Binder replacements against a Photorhabdus PIN domain protein

The surface that the binder covers on this PIN domain protein from Photorhabdus is made of helices and their neighbouring loops. It presents a tryptophan, several isoleucines, a proline and a helical stretch rich in small residues, with charged side chains nearby. A 92-residue minibinder lays its strands across this surface.

Target sequence: MKRLLLDTHVFIWWLTNNSKLGPITRNILSRGANIVYVSAVTPWEISIKRSIGKLDFRADFEIAMEKNNFFPLPISHSHAEYAGDLPRYHSDPFDRMLIVQSQMEGLTLISADSIFSQYDIRLIDARM

Starting binder sequence: EKFSLKDYKIFVFKDENGILIFIIVNKKTKKVFIFYGLPDDDDEDEYDIYEGYQSGDDDDKKTLKKLSKELKKLLKSGEISKDSDGKSFDFQ

Structure prediction before any mutation:
Amino acid sequence: MKRLLLDTHVFIWWLTNNSKLGPITRNILSRGANIVYVSAVTPWEISIKRSIGKLDFRADFEIAMEKNNFFPLPISHSHAEYAGDLPRYHSDPFDRMLIVQSQMEGLTLISADSIFSQYDIRLIDARM
Amino acid sequence: EKFSLKDYKIFVFKDENGILIFIIVNKKTKKVFIFYGLPDDDDEDEYDIYEGYQSGDDDDKKTLKKLSKELKKLLKSGEISKDSDGKSFDFQ
Repeated sequence: MKRLLLDTHVFIWWLTNNSKLGPITRNILSRGANIVYVSAVTPWEISIKRSIGKLDFRADFEIAMEKNNFFPLPISHSHAEYAGDLPRYHSDPFDRMLIVQSQMEGLTLISADSIFSQYDIRLIDARM
Repeated sequence: EKFSLKDYKIFVFKDENGILIFIIVNKKTKKVFIFYGLPDDDDEDEYDIYEGYQSGDDDDKKTLKKLSKELKKLLKSGEISKDSDGKSFDFQ
């Protein structure tokens, strides 16, 4: 059993059946024994990037979560405080929050972004 | 009750597109609010503030409006700016 956390792109790739999400990762996400979390960061990041024209994606977040048996992960005050303490390898606040949540909640992050490997987290390469 | 910034801690981040992210925690209730600021096309030091997230089941629209107004004031005065990335503000 794995406890998994998706980054925003992986969430979108799964919902849109995008081939960038690799077959090994799709198999992992499809196993009923695994628990898949999606952070409150994800609908927030989607909303912001859509508003500035950097993302063309729309979905009812609540329906998508239920349909795929994904579990929401809220942002706690502790997550917010620890995000400020991370080393400055990466400044993107959405990614910083995912790193903190992965560390504090004991989750394995699924992402295609190699910059996450600079942090002390368990990481699955989403393209495999 | 009477709104006061002394009840809040504000964490400021900036993303690669120049968007400011404000994570605001009520120190008593631990409720989390998140706003983002988009820079003005003509003046990169001016920001439009948008609501992004609030924790818990209750929708506190009154507090959202007050926090949004206070964020605009702090940005206009320069107390918080694009240079505040990675900093926190704990009003005592």

Every structure and outcome here is computed, and none is measured. Each step applies one or more replacements to the parent, meaning the best binder so far.

Step 1 makes F11Q in the binder's first strand, where Phe11 rests against target Ala80 and Glu81. The variant ranks higher and becomes the parent. Gln11 hydrogen bonds to the backbone of target Ala80 and Gly84. Binder Val32 gains contact with target Ala80 and binder Tyr36 with target Trp44, while binder Phe13 leaves target Ala83. The small target residues probably leave backbone accessible, which an amide can use and a phenyl ring cannot.

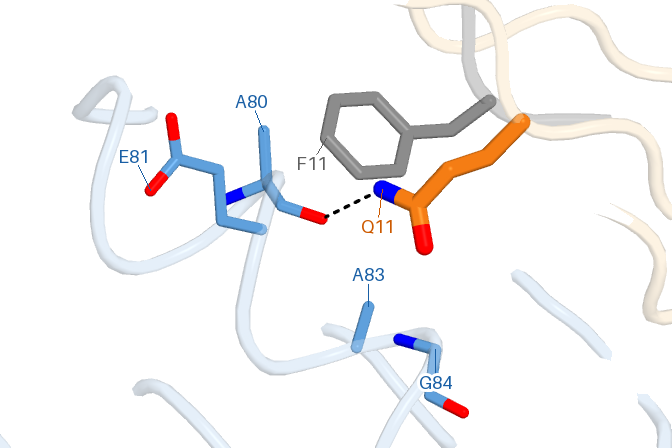
F11Q beside target Ala80, Glu81 and Gly84, with the old side chain gray, the new one orange and target residues blue. In every panel, a dashed line is a polar contact in that particular model; the discussion ignores those that don't recur across predictions.

Step 2 combines D15K, I34L, Y36L and L38M. In the parent, Asp15 touches target Pro93, Ile34 meets Trp44, Tyr36 covers Trp44 and Ile48, and Leu38 meets Ile52. Predicted affinity is far lower, and the parent stays. The variant cannot be placed reliably on the target, so contacts cannot say which replacement is responsible.

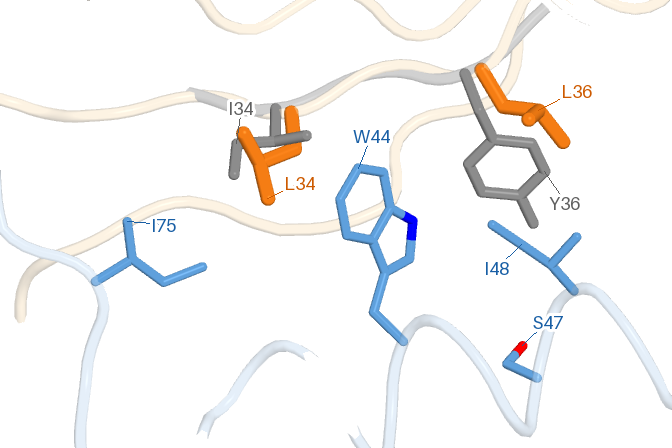
Y36L and I34L near target Trp44, Ile48 and Ile75.

Step 3 pairs G18D, at a position with no lasting target contact, with Y36E, which removes the ring lying against target Trp44 and Ile48. The pair ranks far lower and is dropped. Glu36 hydrogen bonds to Trp44 and still touches Ile48, so the contacts offer little explanation. Losing a glycine at the start of the second strand might strain the binder, but that is not tested separately.

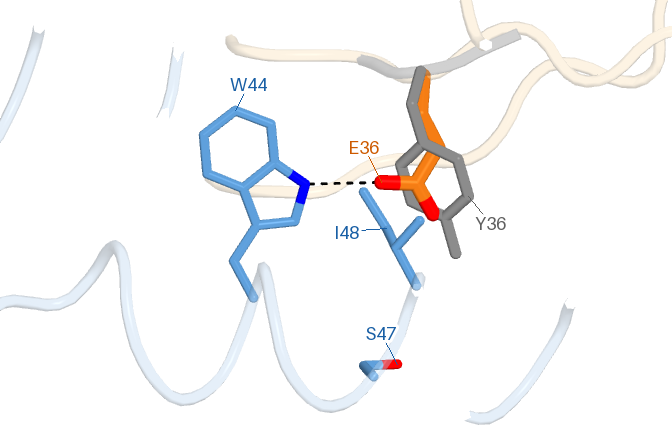
Y36E with target Trp44, Ser47 and Ile48.

Step 4 brings together Y8F, I34L, Y36E and K61E. Binder Tyr8 and Lys61 have no regular target partners, while Ile34 and Tyr36 share target Trp44 and the tyrosine also reaches Ile48. Predicted affinity is higher, and all four carry forward. Leu34 stays against Trp44, and Glu36 hydrogen bonds to it, presumably at the indole NH, while touching Ile48. Binder Ile21 gains target Phe94, and binder Leu38 loosens from target Ile52. Leucine and glutamate may suit the tryptophan jointly, though each has also appeared in a losing set and no single replacement can be credited here.

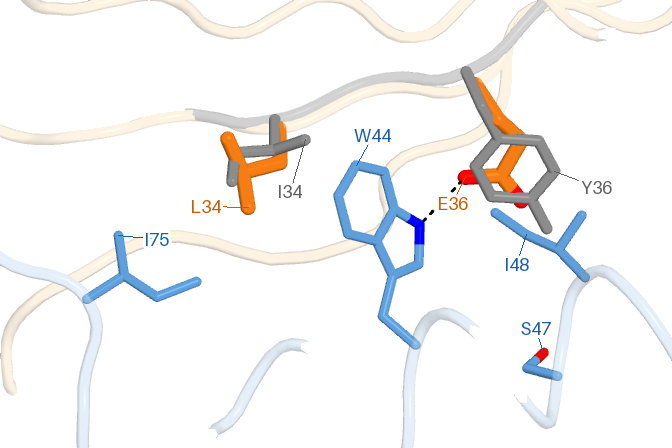
Y36E and I34L beside target Trp44, Ser47, Ile48 and Ile75.

Step 5 tries Q11E and G52P. Binder Gln11 bonds to the backbone of target Ala80 and Gly84, and binder Gly52 grazes target Trp44. The variant ranks far below the parent and has no dependable bound arrangement. Glutamate lacks the amide's hydrogen bond donor, and proline tends to disrupt a strand, so either could be the cause.

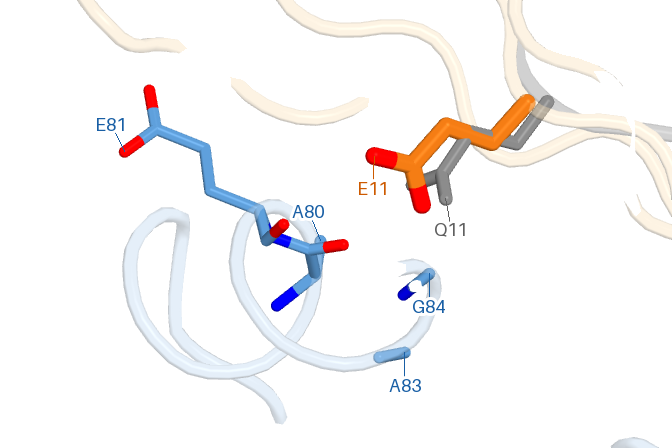
Q11E near target Ala80, Glu81 and Gly84.

Step 6 introduces F13Y, L34F, E36Y and G52I. Binder Phe13 lies against target Pro93 and Arg96, and the other three positions border target Trp44, with Glu36 hydrogen bonding to it. Predicted affinity comes out far lower. Phe34 reaches target Trp44 and Ile75, and the binder's new Ile52 reaches Trp44 and Ile48, but Tyr13 keeps only Pro93 and Tyr36 only Ile48. Added hydrophobic bulk apparently does not make up for the lost interactions, and it may crowd the tryptophan.

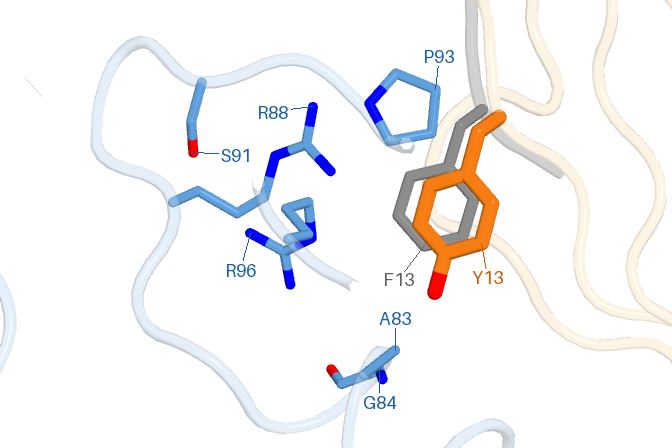
F13Y among target Gly84, Arg88, Pro93 and Arg96.

Step 7 applies D15P, E16S, V25L and V32I. Binder Asp15 brushes target Pro93 and Phe94, and Glu16 brushes target Lys49. Both valines contact target His77, with Val32 also on Ala80. This set ranks far lower, leaving the parent in place. No trustworthy pose emerges, so distortion of the first strand by proline is only a guess.

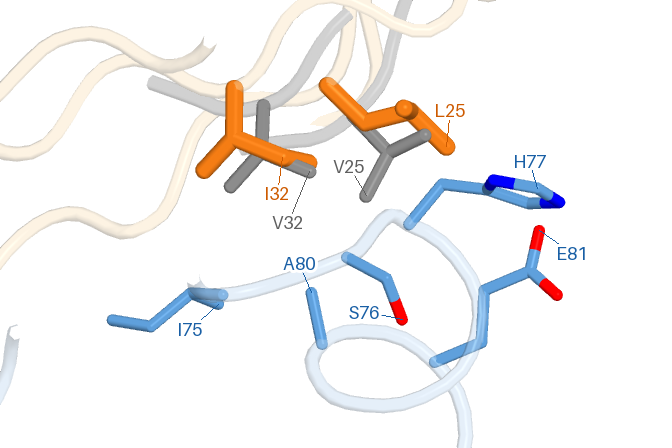
V32I and V25L near target Ser76, His77 and Ala80.

Step 8 makes K14L alone, at a first-strand position that has no persistent contact with the target. Predicted affinity is far lower. Leu14 finds no steady partner either, and binder Ile21 loses target Phe94. The effect seems indirect, and the contacts do not explain its size.

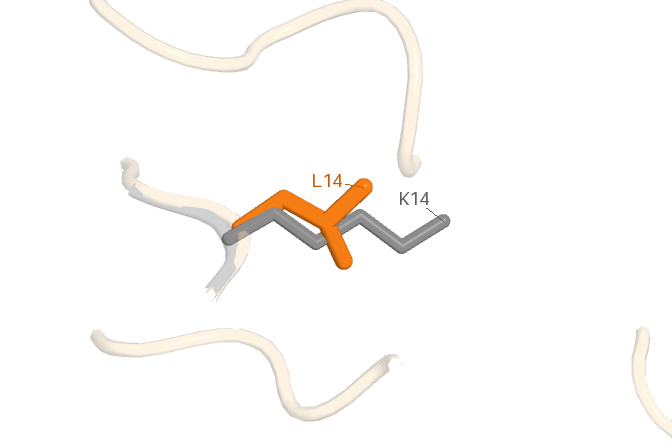
K14L, with no target residue near enough to be drawn.

Step 9 is V25Y, in the second strand, where the valine sits against target His77. The variant ranks lower than the parent. Tyr25 keeps His77 and extends to target Glu81, so a wider reach brings no benefit here. The compact, branched valine may simply fit the strand better.

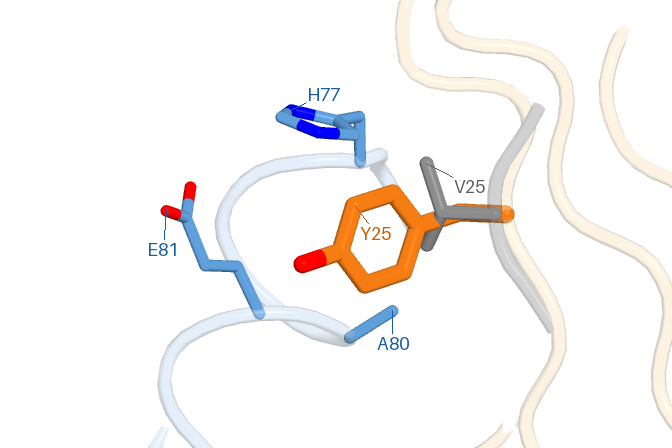
V25Y beside target His77, Ala80 and Glu81.

Step 10 makes Q11R, replacing the amide that bonds to the backbone of target Ala80 and Gly84. Predicted affinity is lower, and glutamine stays. Arg11 lies on Gly84 and forms a salt bridge with target Asp85, while the binder's own Asp85 gains a backbone hydrogen bond with target Arg88. The glutamine's bonds are gone, and they appear to be worth more than the new charge pair.

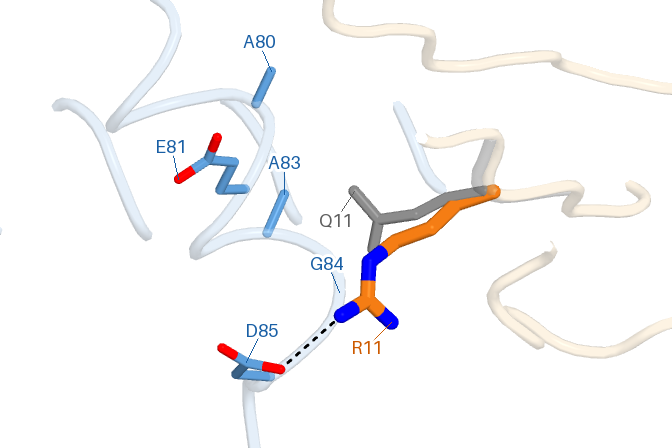
Q11R with target Ala80, Gly84 and Asp85.

Step 11 combines L34A and Y53F. Binder Leu34 contacts target Trp44, and Tyr53 rests on target Ala40 and Ile75 while hydrogen bonding to the Ile75 backbone. The result ranks far lower. Ala34 still touches Trp44, and Phe53 meets Trp44 and Ile75 but has neither the hydrogen bond nor the Ala40 contact. The missing hydroxyl and the smaller side chain at position 34 are both plausible costs.

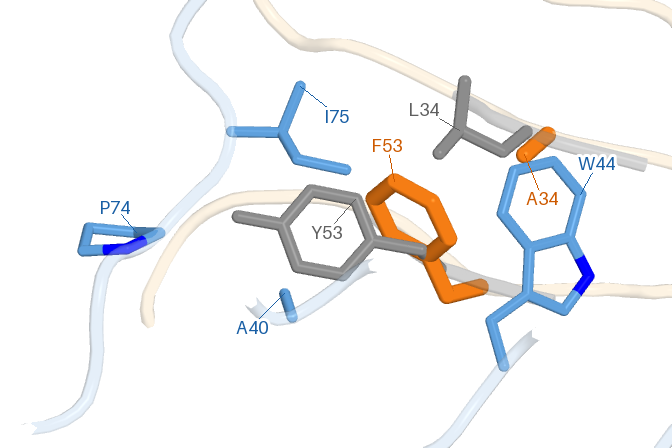
Y53F and L34A near target Ala40, Trp44 and Ile75.

Step 12 tests Q11K, L34M, E46D and G52L. Binder Gln11 bonds to target backbone, Leu34 rests on target Trp44, Gly52 only skims that ring, and loop residue Glu46 has no regular target partner. Predicted affinity is far lower than the parent's. The placement is too uncertain to read contacts from, so the cause remains open.

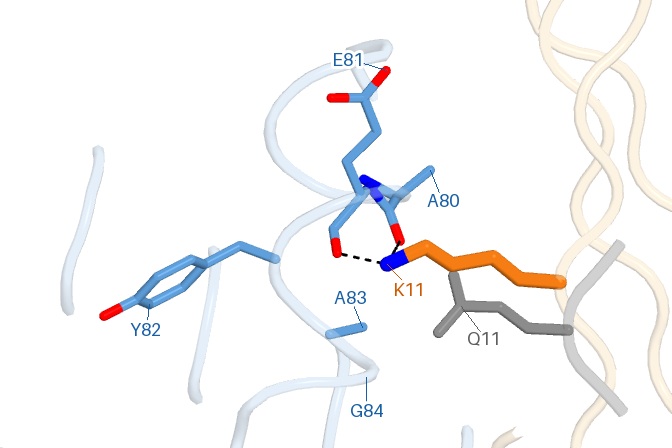
Q11K beside target Ala80, Glu81 and Gly84.

Step 13 pairs N17G with L38E. Binder Asn17, in a loop, leans on target Ile52, and Leu38 lightly touches target Ser51 and Ile52. The pair ranks far lower. Gly17 merely brushes target Lys54, and Glu38 remains marginal. Binder Glu36 loses its bond to target Trp44, and binder Ile21 loses target Phe94. Giving up the cover over target Ile52 may loosen the neighbouring interface.

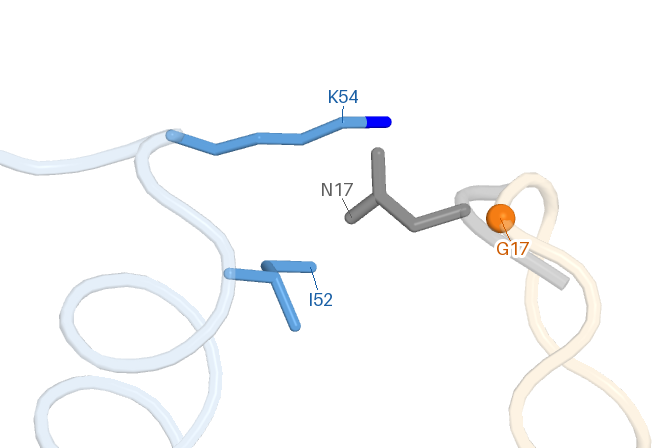
N17G near target Ile52 and Lys54.

Step 14 applies K14L and L38I to the parent, still the one from step 4, in which Lys14 has no steady target partner and Leu38 skims target Ser51 and Ile52. The variant ranks higher, and both replacements are kept. Ile38 settles against Ile52, Leu14 grazes target Ser91 and Pro93, and binder Ile19 gains target Ile48. Since K14L alone ranks far lower on the same parent, L38I makes the difference, at least alongside Leu14. Isoleucine branches close to the backbone, which probably suits both the strand and this hydrophobic contact.

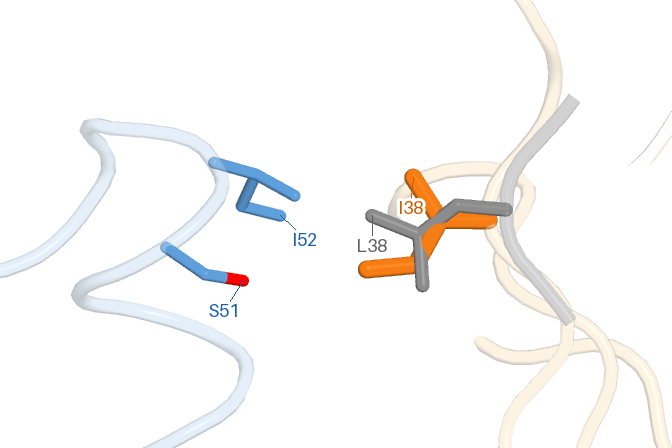
L38I beside target Ser51 and Ile52.

Step 15 reverses a charge with E36R, where the glutamate hydrogen bonds to target Trp44 and touches Ile48. Predicted affinity is far lower, so Glu36 remains. Arg36 keeps Ile48 but bonds to target Ser47 instead, and binder Ile38 loses target Ile52. Arginine cannot accept a hydrogen bond from the indole, and its length may displace this end of the strand.

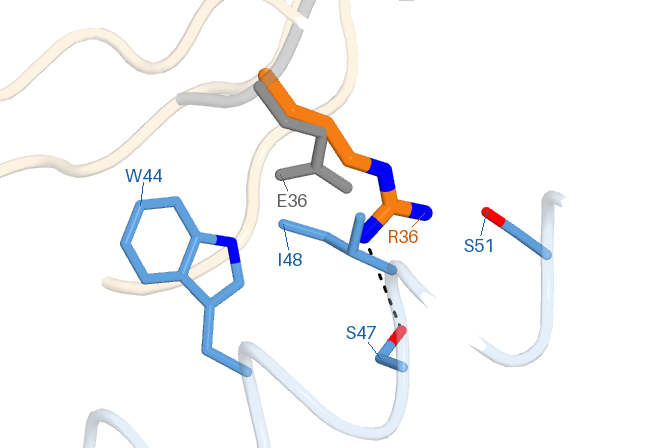
E36R with target Trp44, Ser47, Ile48 and Ser51.

Step 16 makes D57E and Q92D, both at binder loop positions without sustained target contact. The ranking is essentially unchanged, and the parent is retained. Neither new side chain engages the target, which likely accounts for the indifference.

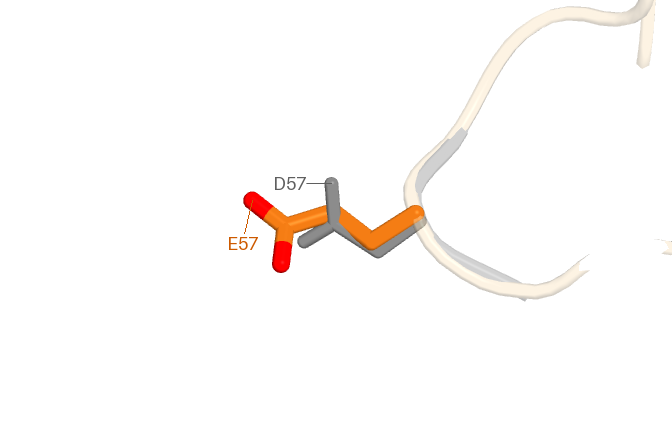
D57E, with no target residue within drawing distance.

Step 17 combines I23E, K30S, I38V and G86S. Binder Ile23 sits on target Ala80, Lys30 on His77 and Ile38 on Ile52, while Gly86 just reaches target Arg88. The set ranks far lower and yields no convincing bound pose. Placing a charge against Ala80 could be costly, as could shortening two contacting side chains, but these effects are not separated.

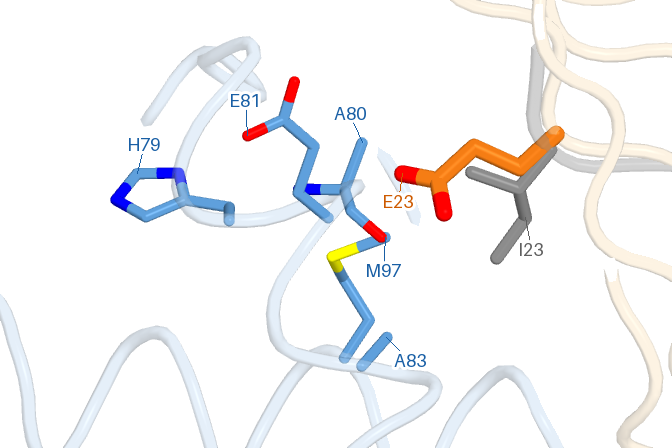
I23E, with the variant laid onto the parent's pose, near target Ala80, Ala83 and Met97.

Step 18 introduces Q11T, I21L, I38F and G86D. Binder Gln11 bonds to target backbone, Ile21 contacts target Trp44, Pro93 and Phe94, Ile38 meets target Ile52, and Gly86 grazes target Arg88. Predicted affinity is far lower. Leu21 and Phe38 keep the same partners, and Asp86 adds a salt bridge and a backbone hydrogen bond with Arg88. However, Thr11 hardly reaches target Gly84, and binder Asn17 leaves target Lys54. Losing the glutamine's bonds is a reasonable suspect, in line with step 10.

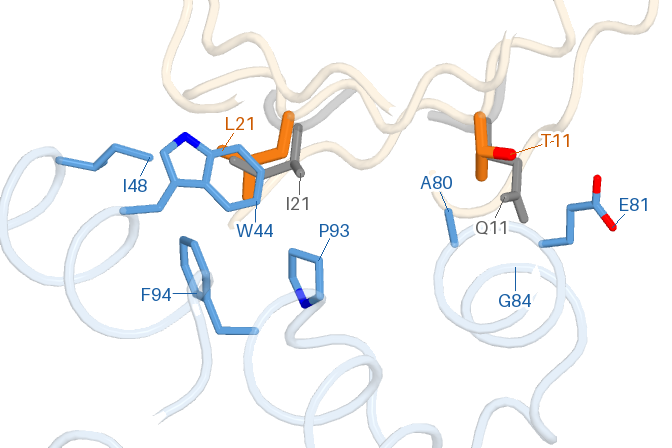
I21L and Q11T among target Trp44, Ala80, Gly84, Pro93 and Phe94.

Step 19 makes L34I, restoring the starting residue where leucine lies against target Trp44. The variant ranks far lower, and leucine stays. Ile34 still touches Trp44, but binder Phe13, Asn17 and Ile19 lose target Arg96, Lys54 and Ile48, respectively. The two side chains differ only in branching, so shape at this position probably influences how the whole sheet sits.

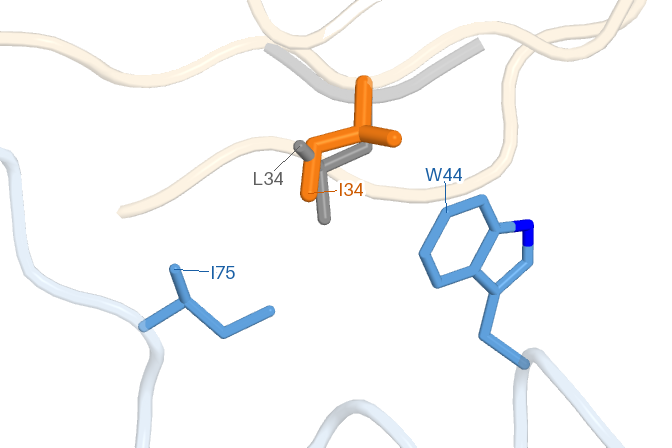
L34I beside target Trp44 and Ile75.

The best design is the one from step 14, carrying Y8F, F11Q, K14L, I34L, Y36E, L38I and K61E. It ranks far higher than the start, and its interface is predicted with confidence.

Final binder sequence: EKFSLKDFKIQVFLDENGILIFIIVNKKTKKVFLFEGIPDDDDEDEYDIYEGYQSGDDDDEKTLKKLSKELKKLLKSGEISKDSDGKSFDFQ

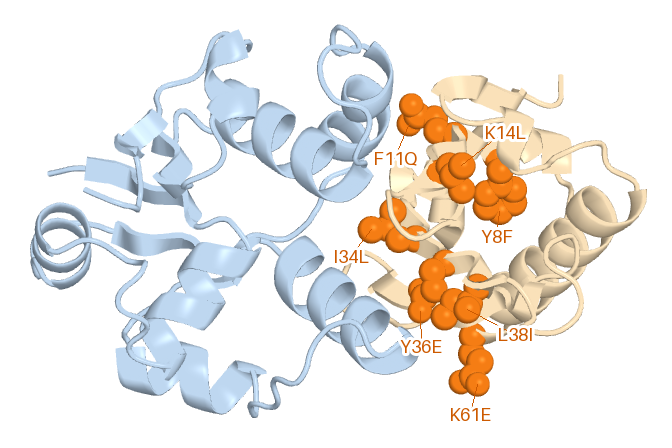
The whole final complex, with the target pale blue, the binder pale orange and side chains that differ from the start as orange spheres.

The predictions favor a largely hydrophobic sheet with a few well-placed hydrogen bonding groups. Target Trp44 is met by binder Ile21, a leucine at position 34 and a glutamate acceptor at 36. The backbone of target Ala80 and Gly84 is best served, among the residues tried, by glutamine at binder position 11. Target Ile52 is covered by isoleucine at 38, with binder Asn17 and Ile19. Other contacts persist without being tested singly: binder Phe13 on target Pro93 and Arg96, binder Ile23 and Val32 on target Ala80, binder Lys30 on target His77, and binder Tyr53 bonded to the backbone of target Ile75.

The predictions disfavor arginine at binder position 11 or 36, tyrosine at 25, isoleucine at 34, and leucine at 14 without Ile38. Strand prolines, extra bulk around target Trp44 and a charge at binder position 23 appear only in losing combinations, so they warrant caution on weaker evidence. Variants that gain a salt bridge while giving up Gln11 still rank lower, which suggests that side-chain shape and bonds to the target's backbone come first on this surface.